The starting design is an antibody Fv that sits against an ankyrin repeat domain-containing protein from Heyndrickxia, reaching it with loops from both the heavy and light chains.

Target sequence: MKKEPLNIEIIREFIVAAHGNFEEVKRLVSKEPDLIHSVINWGGDDWESGLGAAAHTGNKEIAVWLLENGARMDIFAAAMLGHLNIVKEILNVYPDVIHSKGPHGIPLIRHAQIGGECALPVYEYLKSIVPEVSNK

Starting design: VH: EVQLVQSGAEVKKPGSSVKVSCKASGGTSRFAADSWVRQAPGQGLEWMGVIIPLFRLTNYAQKFQGRVTITADESTSTAYMELSSLRSEDTAVYYCARTAPDGLFNLLYYWGQGTLVTVSS VL: NFMLTQPHSVSESPGKTVTISCTRSSGSITDKPVQWYQQRPGSAPTTVIYENWNRASGVPDRFSGSIDSSSNSASLTISGLKTEDEADYYCQSALDNSFIVVFGGGTKLTVL

Predicted starting complex, target first:
């Protein structure tokens, strides 16, 4: 039997929860496992997945849990989680991605910054290849 | 640079309501979260609640649940906090505070100048 | 929910160094970043340290922040104290599962 598209309101609840409410993320995914892949458009070019929400907020436990449950890795989550080799290989092939912005317009390098100590190698790498990293 | 400018001081009677405004100028982000924080004379900072317009979300500290309403008007870049059933212990300076553009929703960064609300008979 | 405990007051002489602690009662101080605010008498708070150890724009480099997981605390350190540093200082952390903001009780710094 073919499943119907998920209701936008449960997707919204899931994406909002992924910004820091791990218990709610687990509860919602237990009810509706297909939420793992859901994405919301907040308007314009502002798109956000559950993994994206966890990444720009530095919620490592949520991010790892979502990935272990089948979420699709992206460069922003890789940066926050400190996956230097993933970040390097993407930028080697598509160097302009360094200027990409994640959810809410948040820059790639900011994701590494919010990742803290484990993401420091990514942060230093991104700083080394951005020609005009100023104190702004 | 974000600047938050609040409405002027008010004197209110017990049992009435007050509505304080907070207008933002400079950089605008749909991702912004606006919190309201009060400070009674000689006391510390007390968080009242938050609005995140992008999420259509408000959340209030339990102490103020049922008495506080926080709203936003995106067309004028203005947030509002309304506190009802005022008591003398509600006399305080009320601040609005906003998160940084690429910051976390619950980490305050920019502060308004404060609005003194005095509740007296 | 948790509390952030700060000393009620600290004092030190000009030119010296002071450290203001901010201890989290439950859960880990590393769960969320810590903010520090300065409030001079009669003024609104201003941000001096954001996300544990970053100085806000215009804040002198004699202000620094740190985290100590073993004591479950954050600290604001002010070296080379000046009389203009006399103020109330508040730490702030957060509880993400409901977007709750948590303030420390505040510390009055006196520069003698």

All structures and outcomes here are computed from predicted models of the interface, and none is measured. Numbering is sequential along each chain rather than by an antibody scheme.

In CDR-H2, heavy-chain Leu54 and Phe55 lie against target Trp42, with Phe55 also covering target Val16 and His19, while heavy-chain Arg56 forms a salt bridge with target Glu9. In CDR-H3, heavy-chain Asp102 meets target Arg110, Leu104 spans target Thr57 and Ile114, and Phe105 rests on target His19. Light-chain Glu51 pairs with target Arg110, and light-chain Phe99 touches target His19.

What happens when heavy-chain Leu104 is changed to Thr? Computed binding stays about level, and the starting design is kept. The shorter, more polar side chain still reaches target Ile114 but lets go of Thr57. Light-chain Glu51 gains a contact with target Ile114, which may offset that loss.

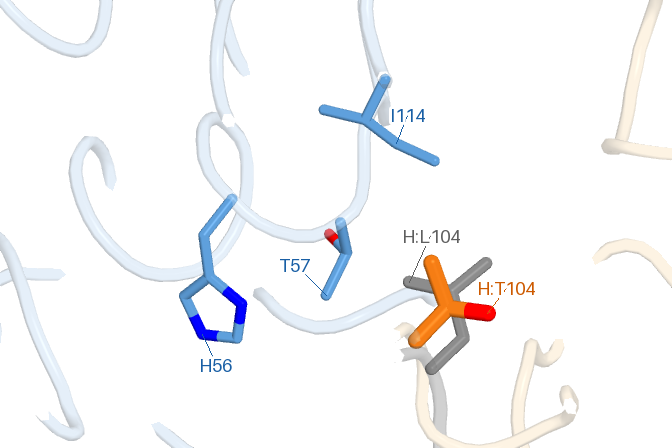
Heavy-chain Leu104 (gray) to Thr (orange) is shown with target His56, Thr57 and Ile114 (blue). In every panel, a dashed line is a polar contact in that particular model; only those that persist from model to model count as bonds in the text.

How does a candidate with heavy-chain Phe105 to Ile and light-chain Pro33 to Tyr fare? It comes out ahead in the prediction and becomes the best design so far, with both mutations carried forward. The isoleucine touches target His19, as the phenylalanine does. In CDR-L1, where proline has no lasting contact, tyrosine lies against target Ile114 and hydrogen-bonds to the backbone of Ile114 and Gly116, at the end of a helix. Light-chain Ser98 also gains a backbone hydrogen bond with target Gly20. The tyrosine's new contacts offer a plausible explanation, but this candidate cannot separate the mutations.

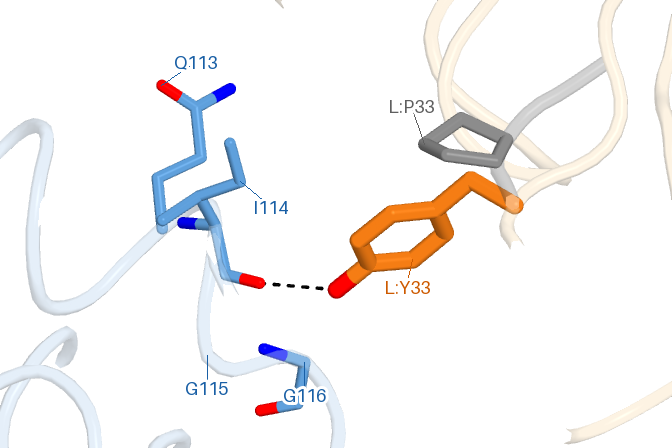
Light-chain Pro33 to Tyr is shown beside target Gln113, Ile114, Gly115 and Gly116.

What does light-chain Tyr33 to Glu do? Computed binding goes down, so tyrosine stays. Glutamate holds neither target Ile114 nor the nearby backbone, probably because it lacks a ring and its carboxylate cannot donate a hydrogen bond to a carbonyl. Elsewhere, heavy-chain Ile105 loses target His19, and light-chain Ser98 loses target Gly20.

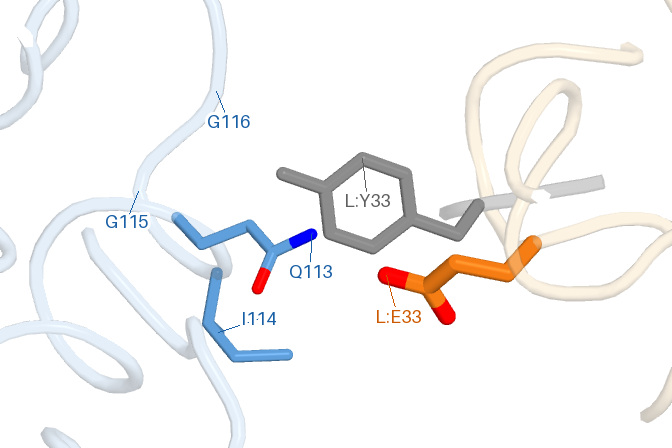
Target Gln113 through Gly116 appear with light-chain Tyr33 to Glu.

What about light-chain Glu51 to Pro together with light-chain Asp96 to Gly? The pair underperforms in silico and is set aside. Proline in CDR-L2 gives up the salt bridge to target Arg110 and the contact with Ile114, only grazing Gln113. Light-chain position 96, in CDR-L3, merely brushes target Gly20 either way. Heavy-chain Asp102 trades its backbone hydrogen bond to target Arg110 for a salt bridge, and heavy-chain Leu104 loses target Ile114. Disruption of this patch may explain the result, though neither mutation is tested alone.

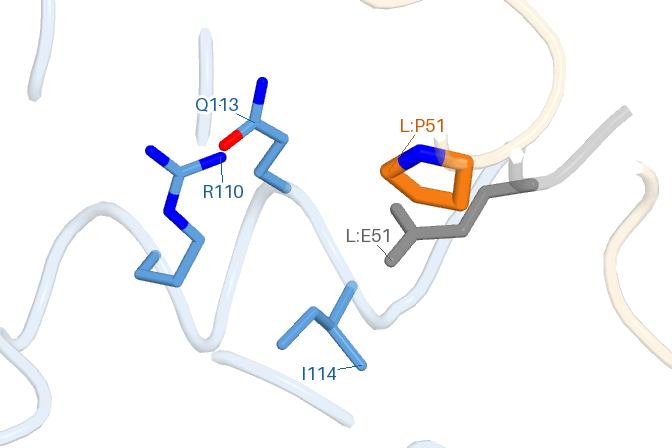
Light-chain Glu51 to Pro is drawn with target Arg110, Gln113 and Ile114.

How does light-chain Tyr33 to Ser compare? This mutation is expected to hurt and is not kept. Serine has a hydroxyl too, yet it makes no stable contact with the target. The likely lesson is reach: tyrosine's ring covers target Ile114 while carrying its hydroxyl out to the backbone. Light-chain Lys32 gains a hydrogen bond to target Asn59, but heavy-chain Arg30 loses its salt bridge to target Asp45.

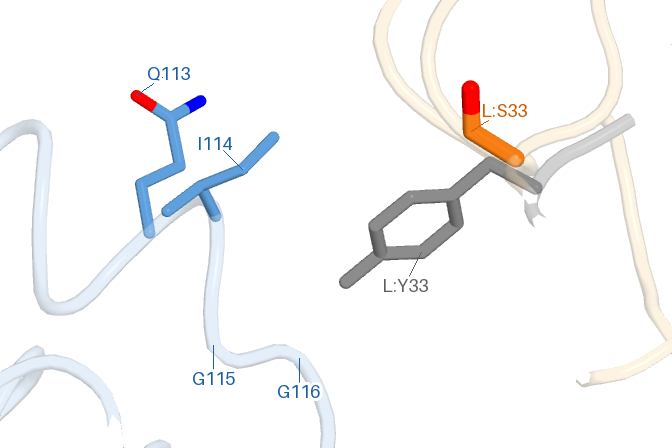
Light-chain Tyr33 to Ser appears alongside target Gln113 through Gly116.

What follows from heavy-chain Arg30 to Tyr plus heavy-chain Asp102 to Trp? Together they are predicted to destabilize the complex, and both are dropped. In CDR-H1, tyrosine exchanges the salt bridge with target Asp45 for contact with His104 and Gly105. In CDR-H3, tryptophan keeps the backbone hydrogen bond to target Arg110 but loses Ile106. Light-chain hydrogen bonds to target Gly20 and Gly116 also disappear. Aromatic bulk seems a poor trade for charges that complement the target, although the cost cannot be assigned to either position.

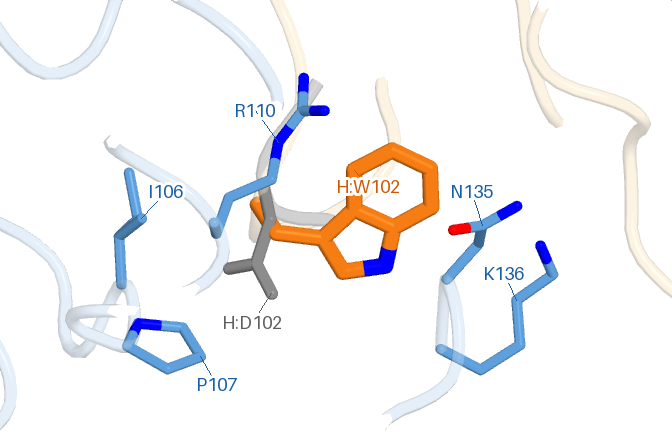
Heavy-chain Asp102 to Trp is shown with target residues including Ile106, Pro107 and Arg110.

Where do heavy-chain Phe55 to Glu and light-chain Phe99 to Leu leave the design? It comes out far behind in the prediction, and neither mutation is kept. The candidate cannot be placed reliably on the target, so its contacts are unknown. In the best design so far both phenylalanines touch target Val16, and heavy-chain Phe55 also covers target His19 and Trp42. Burying a charge on that largely nonpolar surface could be costly, as could removing the light-chain ring.

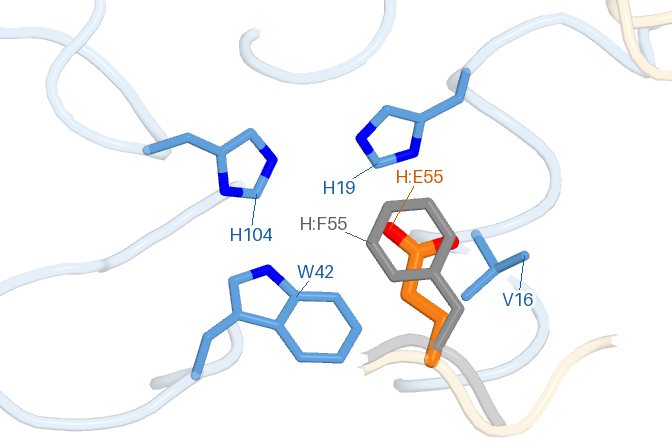
Heavy-chain Phe55 to Glu is overlaid on the earlier design's pose, with target Val16, His19, Trp42 and His104.

What is the effect of light-chain Ser98 to Arg? Computed binding drops, and serine remains. Serine nestles against target Gly20, in a loop, with a hydrogen bond from backbone to backbone. Arginine finds no consistent partner, and neighbouring light-chain Phe99 loses target Val16. A long side chain may prevent the close approach that the backbones need.

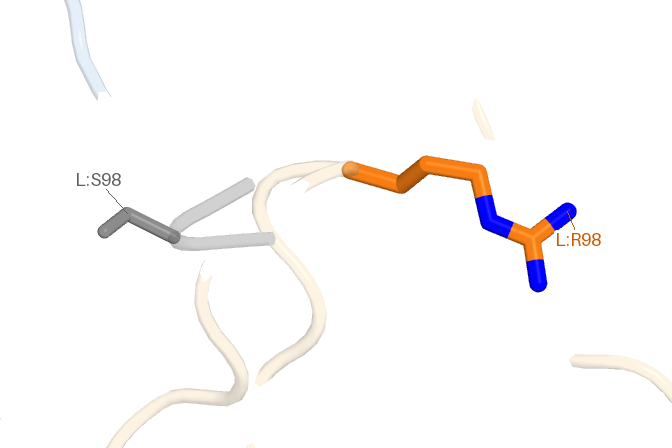
Light-chain Ser98 to Arg is shown with the old binder overlaid on the new pose and no target residue near enough to draw.

What happens with heavy-chain Phe55 to Leu? Computed binding goes up, making this the best design so far. Leucine keeps the contacts with target Val16, His19 and Trp42, and its backbone adds a hydrogen bond to target Arg12. Heavy-chain Phe31 now reaches target His19 and His56, and heavy-chain Leu54 reaches target His104, although CDR-L3 gives up some contact with target Val16 and Gly20. A smaller hydrophobic side chain appears to let the surrounding heavy-chain loops settle closer.

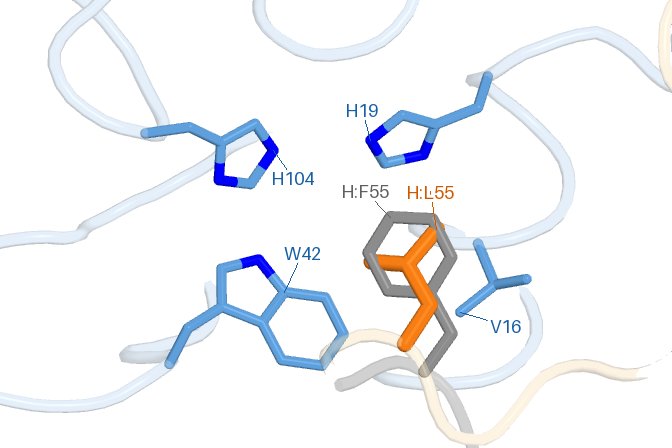
Heavy-chain Phe55 to Leu is drawn among target Val16, His19, Trp42 and His104.

How do heavy-chain Ala32 to Pro and heavy-chain Leu57 to Phe perform together? They are predicted to stabilize the complex, and both join the best design so far. Neither alanine nor proline holds a target contact from this CDR-H1 position, and the phenylalanine in CDR-H2 meets target Val16 just as leucine does. The gains lie elsewhere: the backbone of heavy-chain Arg56 hydrogen-bonds to target Arg12, and light-chain Phe99 regains target Val16. Proline may stiffen its loop, or the ring may adjust the fit; the contacts do not say which.

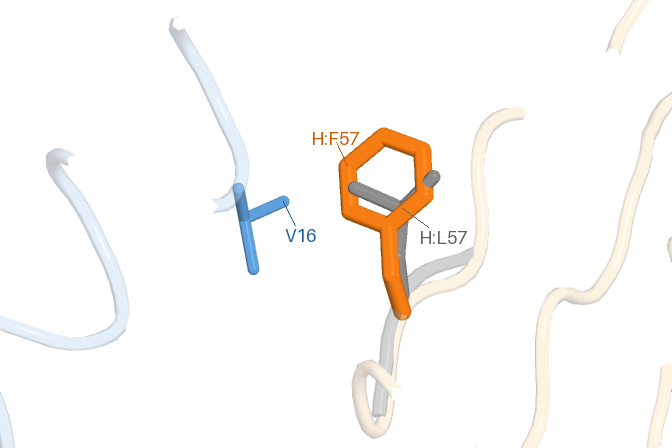
Heavy-chain Leu57 to Phe is shown next to target Val16.

What if heavy-chain Phe57 goes back to Leu while light-chain Asp96 changes to Leu? The candidate underperforms in silico, so neither mutation stays. Heavy-chain Leu57 still touches target Val16, and light-chain Leu96 only skims target Glu61 in place of Gly20. The contacts just gained by heavy-chain Arg56 and light-chain Phe99 vanish, and light-chain Asn97 shifts from target Asn21 to Phe22. This fits a role for the ring, but the accompanying mutation leaves the matter open.

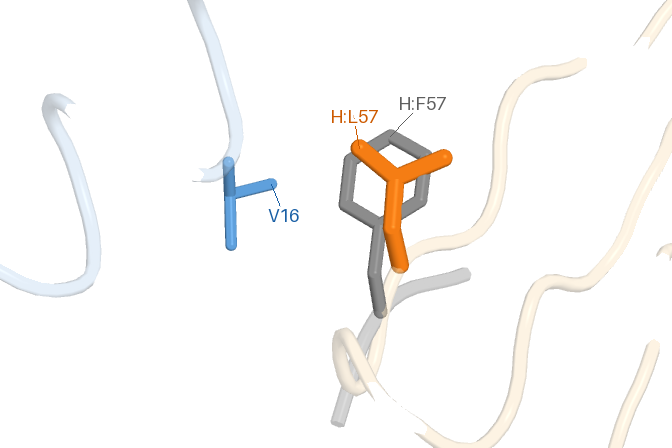
Target Val16 appears with heavy-chain Phe57 to Leu.

What comes of heavy-chain Ile105 to Leu with light-chain Tyr33 to His? The combination is expected to hurt and is left out. Leucine keeps target His19 and adds Thr57. Histidine hydrogen-bonds to the backbone of target Ile114, but it lacks tyrosine's nonpolar contact there and the bonds that tyrosine now makes to target Gln113 and Gly116. Its shorter reach is a possible cause, though not an isolated one.

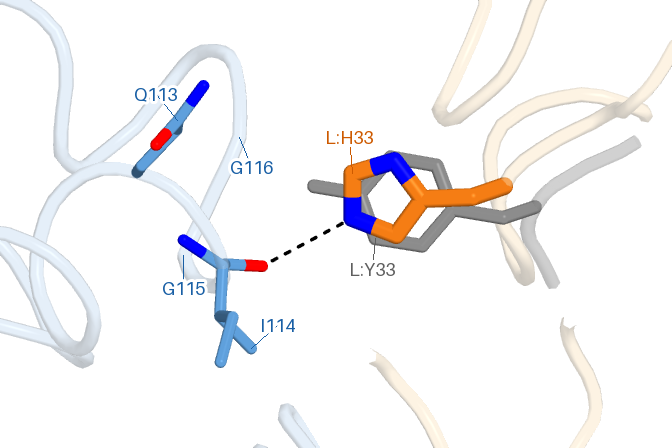
Light-chain Tyr33 to His is drawn beside target Gln113 through Gly116.

How does heavy-chain Leu104 to Val turn out? It falls behind in the prediction, and leucine is retained. Valine touches target Ile114 but no longer reaches Thr57. Threonine loses that same contact in the starting design with no clear penalty, so length alone does not explain the result. The difference may lie in threonine's hydroxyl or in the mutations adopted since.

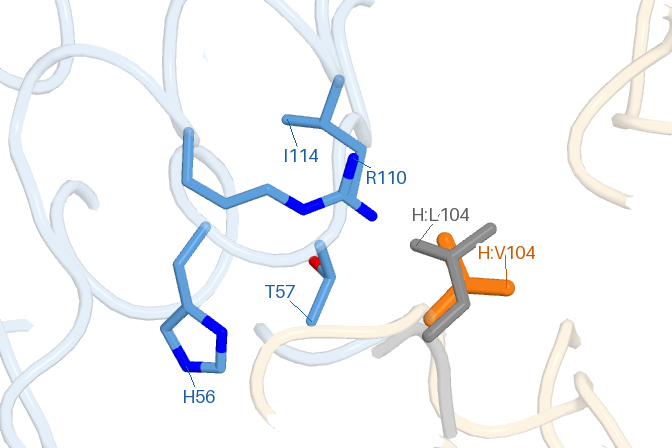
Heavy-chain Leu104 to Val is shown with target His56, Thr57, Arg110 and Ile114.

And heavy-chain Leu55 to Thr? Computed binding goes down, so leucine stays. Threonine touches target Arg12, Val16 and Trp42 but misses His19, and the backbones of heavy-chain positions 55 and 56 stop bonding to target Arg12. Heavy-chain Phe31 loses target His56 while gaining Trp42, and heavy-chain Leu54 loses target His104. Threonine is probably too short and polar to fill this site as leucine does.

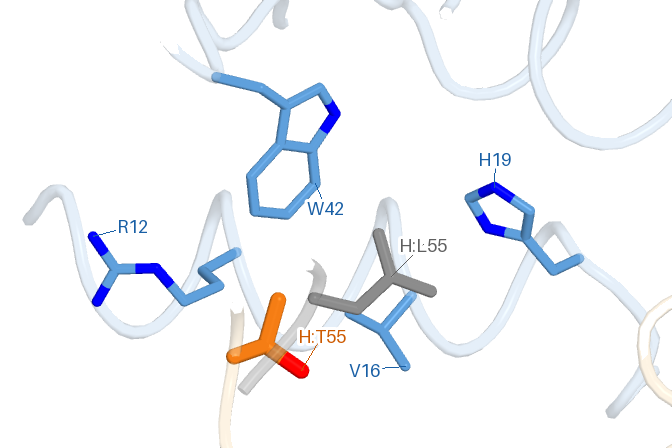
Heavy-chain Leu55 to Thr appears among target Arg12, Val16, His19 and Trp42.

What do heavy-chain Phe31 to Tyr and light-chain Phe99 to Gln bring? They are predicted to destabilize the complex and are not adopted. Tyrosine keeps the contacts with target His19, His56 and His104, with no new bond from its hydroxyl. Glutamine only brushes target His19, whereas phenylalanine spreads across target Val16, His19, Gly20 and Asn21. CDR-H2 also loses some of its hold on target Val16 and Arg12. The contacts point toward the missing light-chain ring, but a cost from tyrosine cannot be excluded.

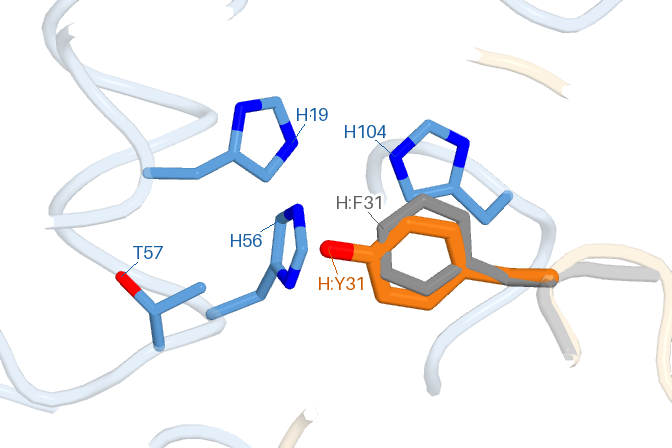
Heavy-chain Phe31 to Tyr is drawn with target His19, His56, Thr57 and His104.

How does the design respond to heavy-chain Leu55 to His and light-chain Tyr33 to Val? It underperforms the best design so far in silico, and both mutations are discarded. Histidine preserves leucine's contacts with target Arg12, Val16, His19 and Trp42, while valine loses tyrosine's whole grip on target Gln113, Ile114 and Gly116. That loss resembles the earlier single mutations of light-chain Tyr33, although the more polar histidine could also contribute.

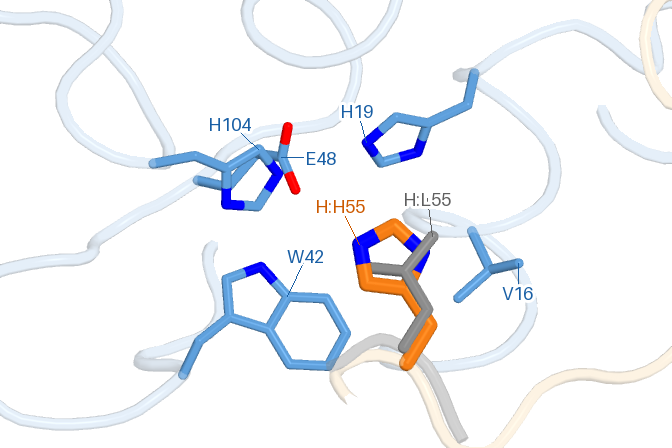
Heavy-chain Leu55 to His is shown near target Val16, His19, Trp42, Glu48 and His104.

What results from heavy-chain Leu104 to Gly with light-chain Tyr33 to Pro? Computed binding declines, and neither is carried forward. Glycine has no side chain to span target Thr57 and Ile114 and only grazes Arg110, while proline makes no lasting contact. Both mutations thus uncover target Ile114. New contacts from light-chain Glu51 to that residue and from light-chain Ser98 to target Asn59 apparently do not compensate.

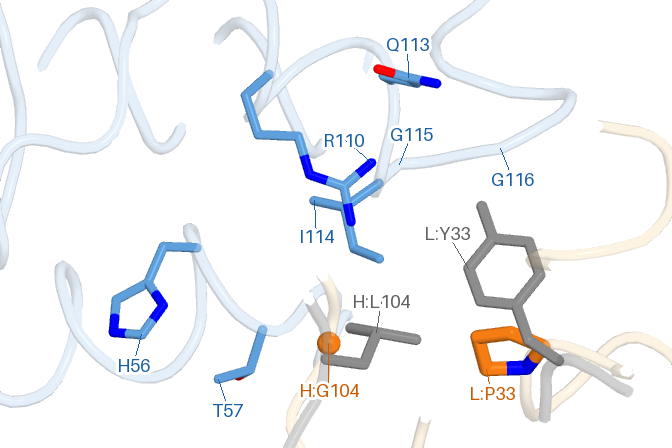
Light-chain Tyr33 to Pro and heavy-chain Leu104 to Gly appear with target His56, Thr57, Arg110 and Gln113 through Gly116.

The best design overall carries heavy-chain Ala32 to Pro, Phe55 to Leu, Leu57 to Phe and Phe105 to Ile, together with light-chain Pro33 to Tyr. It comes out far ahead of the starting design in the prediction, and its interface is modelled with confidence.

Final design: VH: EVQLVQSGAEVKKPGSSVKVSCKASGGTSRFPADSWVRQAPGQGLEWMGVIIPLLRFTNYAQKFQGRVTITADESTSTAYMELSSLRSEDTAVYYCARTAPDGLINLLYYWGQGTLVTVSS VL: NFMLTQPHSVSESPGKTVTISCTRSSGSITDKYVQWYQQRPGSAPTTVIYENWNRASGVPDRFSGSIDSSSNSASLTISGLKTEDEADYYCQSALDNSFIVVFGGGTKLTVL

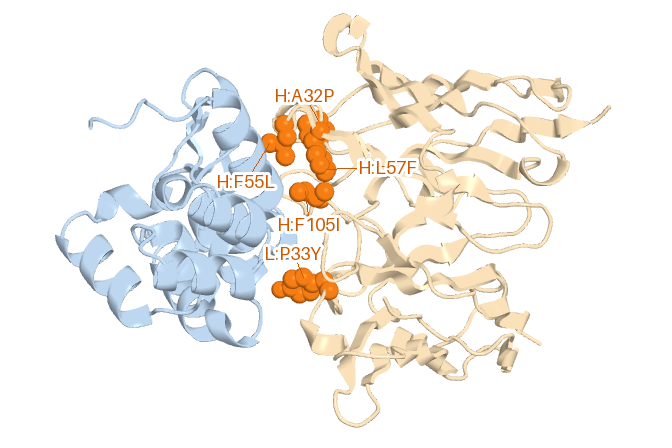
The whole final complex is shown with the target in pale blue, the binder in pale orange and the side chains that differ from the start as orange spheres.

Against this target, the predictions favor well-fitted hydrophobic side chains supported by hydrogen bonds involving backbone. The clearest preferences are tyrosine at light-chain 33, long enough to cover target Ile114 and bond to the helix end around it, and leucine at heavy-chain 55, where it suits target Val16, His19 and Trp42 better than phenylalanine or threonine. Single mutations also favor leucine over valine at heavy-chain 104, across target Thr57 and Ile114, and serine over arginine at light-chain 98, beside target Gly20.

With less certainty, since the evidence comes from paired mutations, the predictions favor phenylalanines at light-chain 99 and heavy-chain 57 around target Val16, along with complementary charges: light-chain Glu51 and heavy-chain Asp102 near target Arg110, and heavy-chain Arg30 near target Asp45. They argue against shortening light-chain Tyr33, placing polar or charged side chains on the patch around target Val16, and giving up salt bridges for bulk.